Interviewer: The target is the YopX protein domain-containing protein, with this sequence: MEFKIWDNANKIMYHNAELIDDDKWNFGRLHHNIHCTTCVTVGKVDKNNNNIFTFDMLEIDGLMFYVDEIIDGVANIRGLNANIVESLANFDSKDIKIIGSYLELE

The starting nanobody is: QVQLQESGGGLVQAGGSLRLSCAASERDDLILAMGWFRQGPGKEREFAAAINRIKPSTYYADSVKGRFTISRDNDKNTVYLQMNSLKPDDTAVYYCAAGAVLRLRDLSNEDRVDYWGQGTQVTVSS

This is the structural model for those sequences.
């Protein structure tokens, strides 16, 4: 399973966090760090065939969402500028564009 | 297509204050940051300030930090630049800028700006 880990203290997104293994960091140290948030794949790709992760920001039909949570194996998305909650399952991958991560939004 | 319209420019004495406004013609969900650049006589355009439209984040150039305050009214699709303790060196055309950047500091790079206003002149007399 592919992971990203956001380190809010240092403002670093660790990609492929499951593969990190050096003198300072490994997956376990990052995942359990109190300043870090682990992002997991939701089992769906965007229009560019990139995996969608929790907390990803998505453009769909000119509107911005972010992946809020996974409930019963289904990712929910929340509107960035509107109080809307939708199931990501309601949208086709060809209509979804990953913009970045909500965690990186400053 | 979003259009940015600045207002509030004018002539002010040194030490005075001025408030600029920038209204966007329509709501664009993809615009996550808005801000201001300025271009003084004979100078290159430089970043002044930026604000995040979603989170309560602001970012300022060192030359204006503490004197300028950027704020927003999302219901009106408008950002404001309150300029206090104005100096003759603040004389410039002030441009509103907007972009889809996630990190506010990235708006300070002109290549990351998606929409520009036409500019409003601010002149600070001694």
């Amino acid at each position: 399973m592919e992971f990203k880990i956001w380190d809010n203290a240092n403002k670093i997104m660790y990609h492929n966090a499951e593969l990190i293994d050096d003198d300072k960091w490994n997956f376990g140290r990052l995942h359990h760090n109190i300043h870090c948030t682990t992002c997991v794949t939701v089992g769906k790709v965007d229009k560019n065939n990139n995996n969608i992760f929790t907390f990803d920001m998505l453009e769909i039909d000119g509107l911005m969402f972010y992946v809020d949570e996974i409930i019963d194996g289904v990712a929910n998305i929340r509107g960035l500028n509107a109080n809307i909650v939708e199931s990501l399952a309601n949208f086709d991958s060809k209509d979804i564009k990953i913009i970045g991560s909500y965690l990186e939004l400053e | 297509q979003v259009q940015l319209q600045e207002s509030g420019g004018g002539l002010v004495q040194a030490g005075g204050s001025l408030r600029l406004s920038c209204a966007a013609s329509e709501r664009d969900d993809l615009i996550l940051a808005m801000g201001w650049f300025r271009q003084g006589p004979g100078k290159e355009r430089e970043f002044a300030a930026a604000i995040n439209r979603i989170k309560p984040s602001t970012y300022y150039a060192d030359s204006v930090k503490g004197r300028f305050t950027i704020s927003r009214d999302n219901d009106k699709n408008t950002v404001y630049l309150q300029m206090n303790s104005l100096k003759p060196d603040d004389t410039a055309v002030y441009y509103c800028a907007a972009g889809a950047v996630l990190r506010l500091r990235d708006l300070s790079n002109e290549d990351r700006v998606d929409y520009w206003g036409q500019g409003t002149q601010v002149t600070v007399s001694s």

Designer: All structures and binding effects here are predicted by computation, not measured in a laboratory.

Interviewer: Numbering each chain sequentially, what does D29E/K55R/A100Q do to the nanobody?

Designer: It is predicted to diminish binding. In the starting design, CDR1's D29 hydrogen-bonds to target N81 and the M64 backbone, while CDR2's K55 bonds to the backbone of target Y102 and L105. CDR3's A100 has no steady contact. Longer side chains may disturb that fit, but the mutant has no reliable pose to show it.

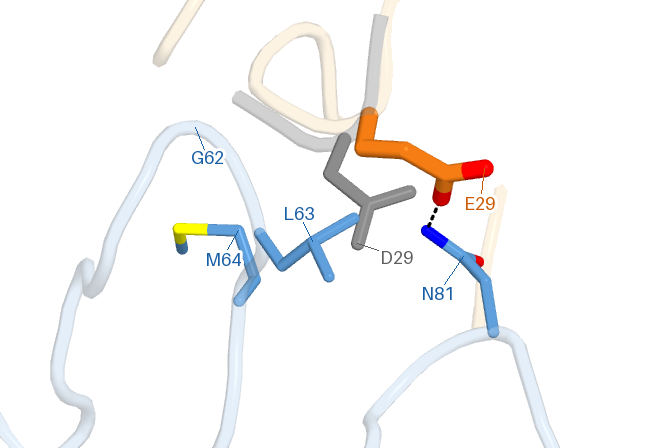
Binder change D29E near target L63, M64 and N81, with the old side chain gray, the new one orange and target residues blue. In every panel, a dashed line is a polar contact in that particular model; only those that persist from model to model count as bonds in the text.

Interviewer: What about D29E/L30V/A100Q?

Designer: The calculation disfavors it. Binder L30 rests against target E59 and M64, and valine shortens its reach while its neighbor at 29 grows. The mutant's placement is too uncertain to single out a change.

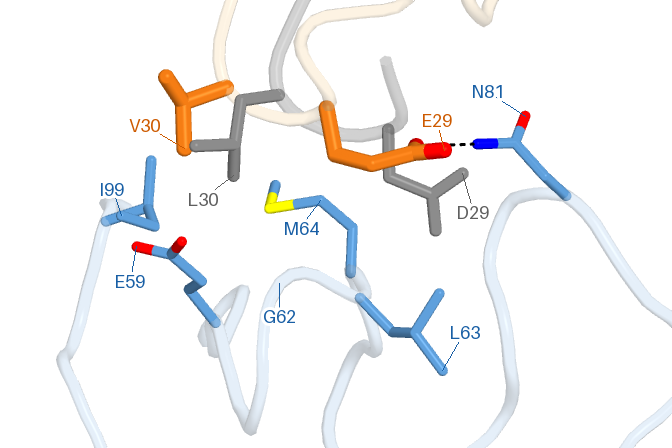
Binder changes D29E/L30V near target E59, M64 and N81.

Interviewer: And D29E/L30V/I54V?

Designer: This is expected to be a weaker binder, so the starting design stands. Binder I54 in CDR2 meets target L80 and L105, a hydrophobic patch, and valine has one carbon fewer to offer it. No clear pose emerges. D29E is common to these mutants but is never tested alone.

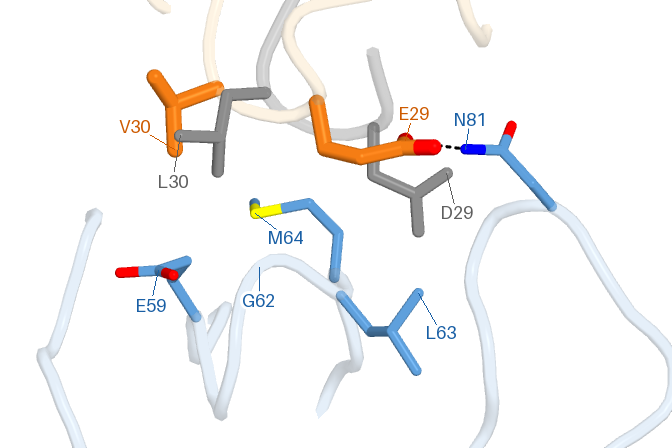
Binder changes D29E/L30V near target E59, L63 and M64.

Interviewer: How does L30V/N52G/I54V fare?

Designer: It is predicted to boost binding and becomes the best design so far. Both valines keep their predecessors' target partners. Glycine gives up N52's hydrogen bond to the target E106 backbone, while binder L102 gains contact with target L105. Removing a side chain may let the loops settle closer. Since the previous mutant has the same valines, the difference lies in adding G52, retaining D29, or both.

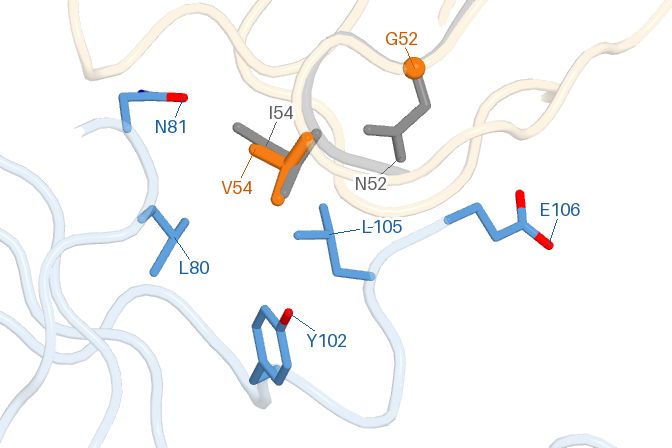
Binder changes I54V/N52G near target L80, L105 and E106.

Interviewer: Building on that, what does L32W/K55M/L102N give?

Designer: A far inferior design by the score, with no dependable pose. Binder L32 touches target L105, and binder L102 touches target M57 and L105. Tryptophan may crowd this greasy surface, asparagine is polar for it, and methionine cannot donate lysine's side-chain hydrogen bonds.

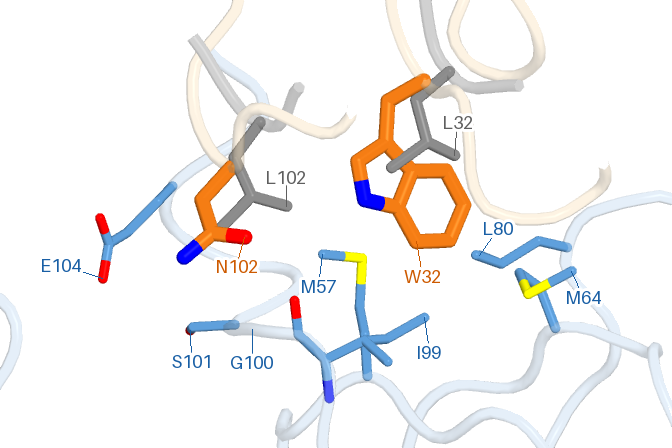
Binder changes L102N/L32W near target M57, M64 and I99.

Interviewer: What happens with R27N/V101P/L104Y?

Designer: Predicted binding falls sharply. Binder R27 and V101 only graze the target, but the backbone of binder L104 hydrogen-bonds to target E106. Proline could distort this stretch of CDR3, although the mutant cannot be placed well enough to tell.

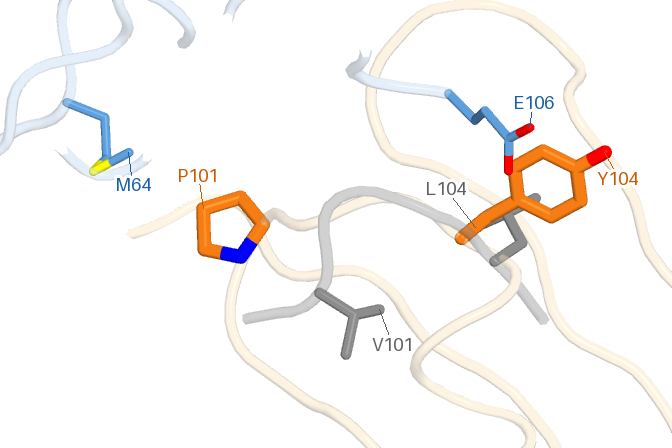
Binder changes V101P/L104Y, overlaid on the earlier pose, near target M64 and E106.

Interviewer: And L32F/L102I/L104I, which stays hydrophobic?

Designer: It is strongly disfavored by the calculation, and its pose is unresolved. Binder L102 and L104 both bond to target E106 through their backbones. Isoleucine branches closer to the backbone and phenylalanine is bulkier than leucine, so shape may matter as well as hydrophobicity.

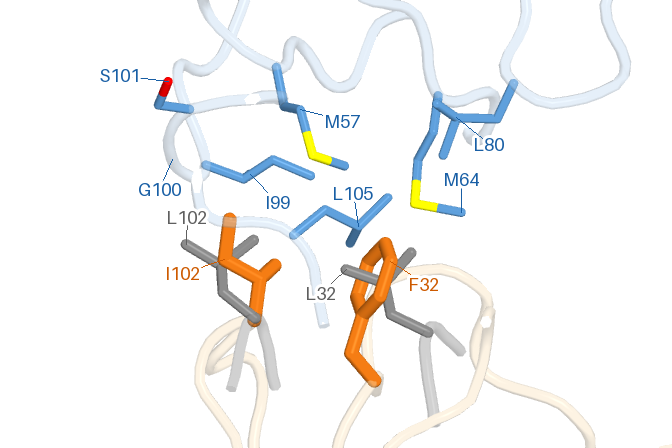
Binder changes L102I/L32F near target M57, I99 and L105.

Interviewer: What about D29K/V30L/R103Y?

Designer: We expect a much weaker binder. Lysine reverses the charge where D29 bonds to target M64 and N81, leucine enlarges position 30, and tyrosine cannot form binder R103's salt bridge with target E104. Either charge change could be costly, but no trustworthy pose separates them.

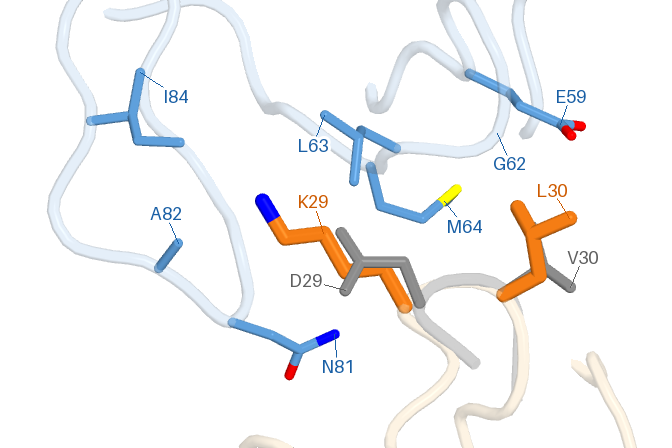
Binder changes D29K/V30L, overlaid on the earlier pose, near target E59, M64 and N81.

Interviewer: Suppose D29E/K55R/A100Q is made on the best design so far?

Designer: Here it is superior by the score, and it is carried forward. Unlike alanine, binder Q100 reaches the target, hydrogen-bonding to E59 and lying against I99. Binder E29 retains only contact with target L63, while R55 keeps the bond to the target L105 backbone but loses Y102. Binder L32 shifts from target L105 to M57. These same changes are disfavored in the starting design, so their value depends on L30V/N52G/I54V, perhaps because the smaller residues leave room to adjust.

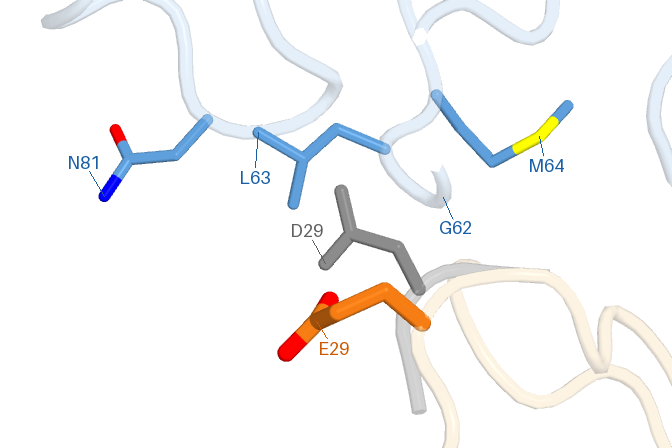
Binder change D29E near target G62, L63, M64 and N81.

Interviewer: What does L32V/R103K/R105K do from there?

Designer: It is predicted to diminish binding greatly, leaving no convincing pose. Binder R103 lies against target W6 and E106 and pairs with E104. Lysine keeps the charge but lacks arginine's flat, multi-donor tip. Valine at 32 may also fall short of target M57. Binder R105 has no steady contact to lose.

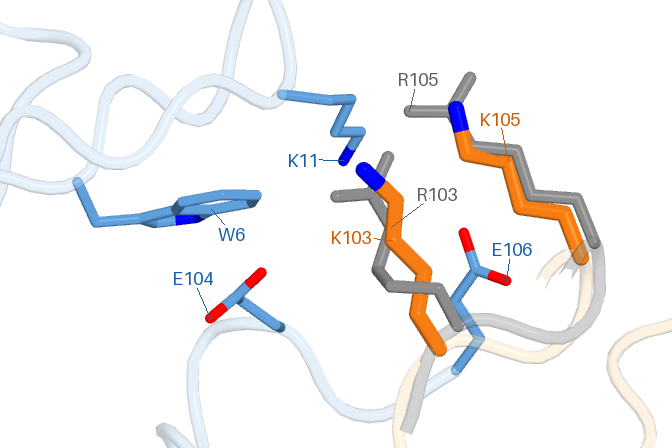
Binder changes R103K/R105K, overlaid on the earlier pose, near target W6, E104 and E106.

Interviewer: And the reversions V30L/V54I/Q100A?

Designer: The calculation disfavors them heavily. Binder A100 loses glutamine's contacts with target E59 and I99, and L30 no longer touches target G62. Binder I54 meets the same target leucines as valine. The extra bulk adds no partners, and losing glutamine plausibly contributes to the drop.

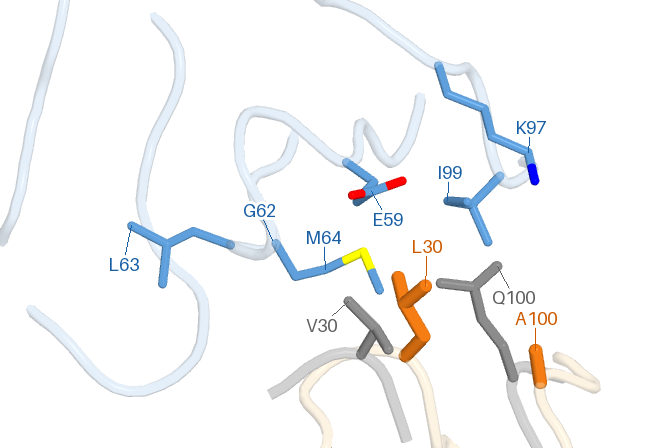
Binder changes V30L/Q100A near target E59, G62 and I99.

Interviewer: How about R53T/P56D/D114A?

Designer: This is expected to be a stronger binder, and it becomes the best design so far. None of these positions, in CDR2 and CDR3, steadily touches the target before or after. Binder E29 gains a hydrogen bond to the target M64 backbone. The effect may come through loop shape, but the contacts do not explain how.

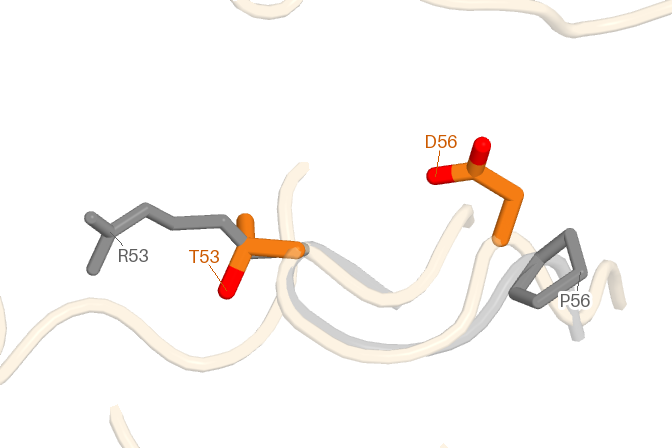
Binder changes R53T/P56D, with no target residue close enough to draw.

Interviewer: Where does V30T/G52P/L102F land?

Designer: Far below that design by the score, without a reliable pose. Binder L102 now nestles among target M57, I99, G100, E104 and L105, where a ring may not fit. Proline restricts the backbone at flexible G52, and threonine adds polarity beside target M64.

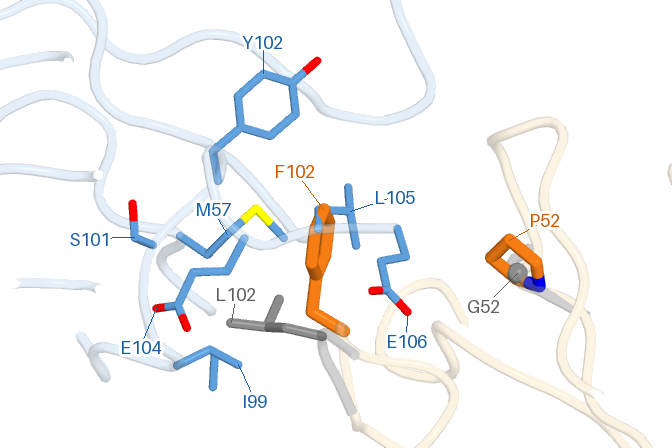
Binder changes L102F/G52P, overlaid on the earlier pose, near target M57, I99 and L105.

Interviewer: What about placing aromatics in CDR3, with Q100W/R103Y/L104F?

Designer: Binding is predicted to diminish steeply. The changes remove the glutamine that bonds to target E59 and the arginine that bonds to target E104 and the K11 backbone. Large rings seem poor substitutes against acidic partners, though the new contacts cannot be determined.

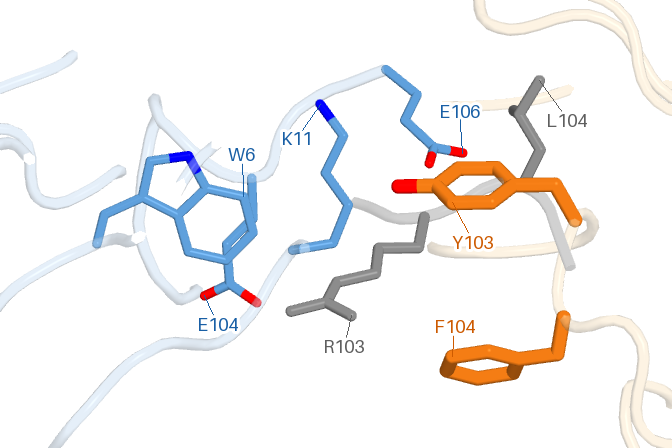
Binder changes R103Y/L104F, overlaid on the earlier pose, near target W6, K11 and E104.

Interviewer: And V30I/S57H/L104H?

Designer: That is expected to bind much more weakly. Binder S57 and L104 both contact target E106, so histidines might crowd the target's chain end, while isoleucine adds bulk beside target G62. With the pose uncertain, this remains an inference.

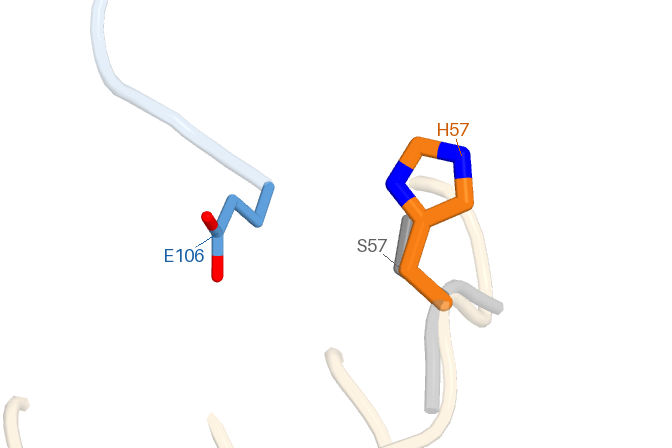
Binder change S57H, overlaid on the earlier pose, near target E106.

Interviewer: What does V30L/V54I/R55K do?

Designer: It is inferior by the score. Binder L30 loses target G62, and I54 loses target L80. Binder K55 still bonds to the target L105 backbone but drops the hydrogen bond that R55 makes to Y102 in the best design so far. Binder Q100 also loses its bond to target E59, suggesting a small shift across the interface.

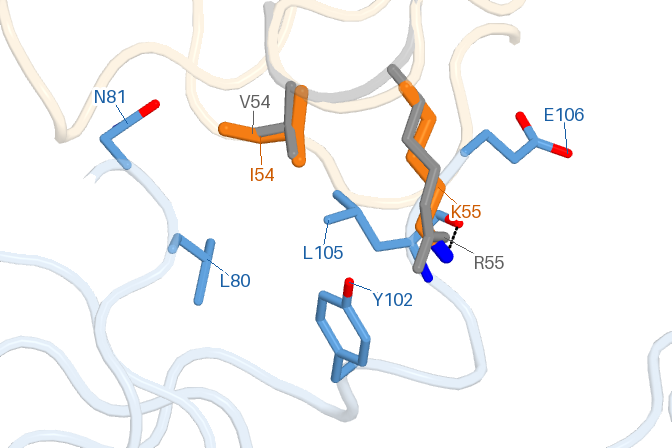
Binder changes R55K/V54I near target L80, Y102 and L105.

Interviewer: And E29D/V30L/D111N?

Designer: Predicted binding is essentially unchanged, so the best design so far stays. Binder D29 hydrogen-bonds to target N81, and binder L32 gains target M64 and L105. Against that, L30 loses target M64 and Q100 loses its bond to target E59. Position 111 in CDR3 has no steady contact either way. Gains and losses appear to cancel.

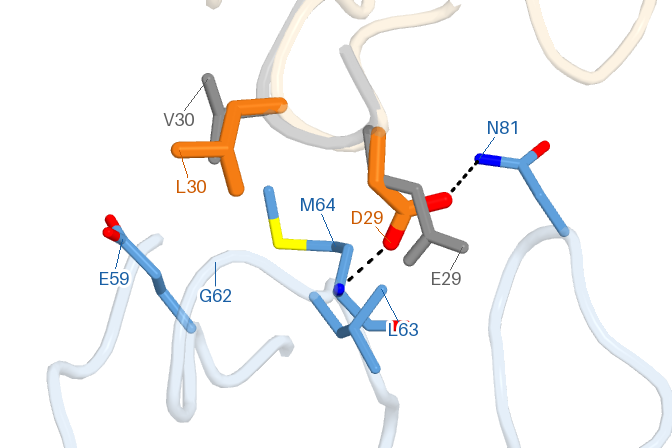
Binder changes E29D/V30L near target E59, M64 and N81.

Interviewer: What about V54Q/R103H/R105Q?

Designer: The calculation strongly disfavors it and gives no clear pose. Glutamine at 54 brings a polar group to target L80 and L105. Histidine at 103 is shorter than arginine and mostly neutral, so it probably cannot keep the salt bridge to target E104.

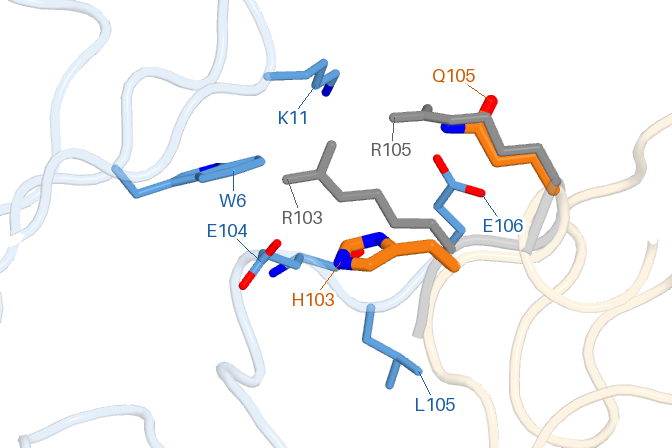
Binder changes R103H/R105Q, overlaid on the earlier pose, near target W6, E104 and E106.

Interviewer: And R55F/S57N/R103S?

Designer: It is predicted to be a far weaker binder. Both arginines go, removing positive charge and hydrogen-bond donors near target Y102, E104 and L105, while asparagine enlarges position 57 beside target E106. The pose is too doubtful to apportion the loss.

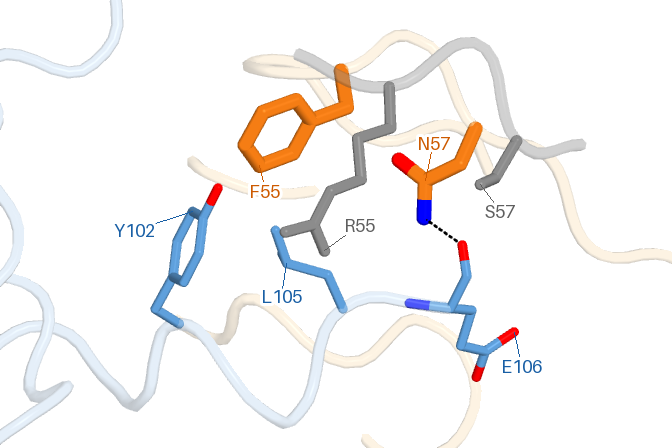
Binder changes R55F/S57N near target Y102, L105 and E106.

Interviewer: Which design is best overall?

Designer: The one combining L30V/N52G/I54V, D29E/K55R/A100Q and R53T/P56D/D114A. It is far superior to the start by the score, and its interface is confidently predicted. Its sequence is: QVQLQESGGGLVQAGGSLRLSCAASERDEVILAMGWFRQGPGKEREFAAAIGTVRDSTYYADSVKGRFTISRDNDKNTVYLQMNSLKPDDTAVYYCAAGQVLRLRDLSNEDRVAYWGQGTQVTVSS

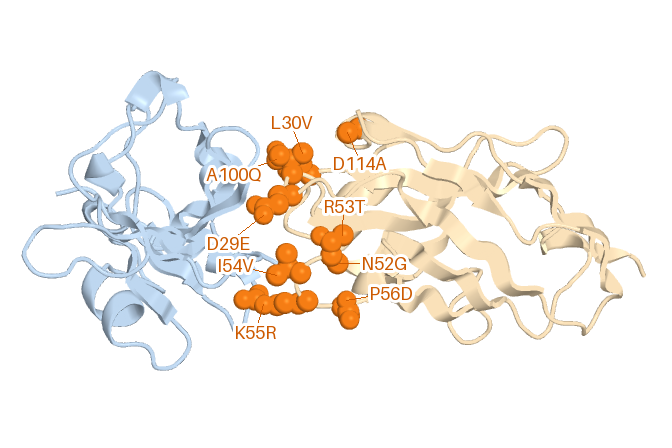
The whole final complex, with the target pale blue, the binder pale orange and side chains that differ from the start as orange spheres.

Interviewer: So what does this target want from a binder?

Designer: The predictions favor a close fit around its chain end, Y102 to E106. In CDR3, that means leucine at 102 against target M57, I99 and L105, arginine at 103 against target W6 and E104, and backbone bonds from binder 102 and 104 to target E106. Glutamine at 100 reaches target E59.

In CDR2, they favor glycine at 52, valine at 54 on target L80 and L105, arginine at 55 donating hydrogen bonds, and a small serine at 57. In CDR1, either acidic residue at 29 can serve beside target L63 and N81, followed by valine at 30, where leucine is sometimes tolerated, and leucine at 32 on target M57.

Every mutant replacing binder L32, L102, R103 or L104 is strongly disfavored, as are those adding rings or proline at the interface. Because changes always come in groups, these preferences are inferences, and the same changes can fare differently once their neighbors change.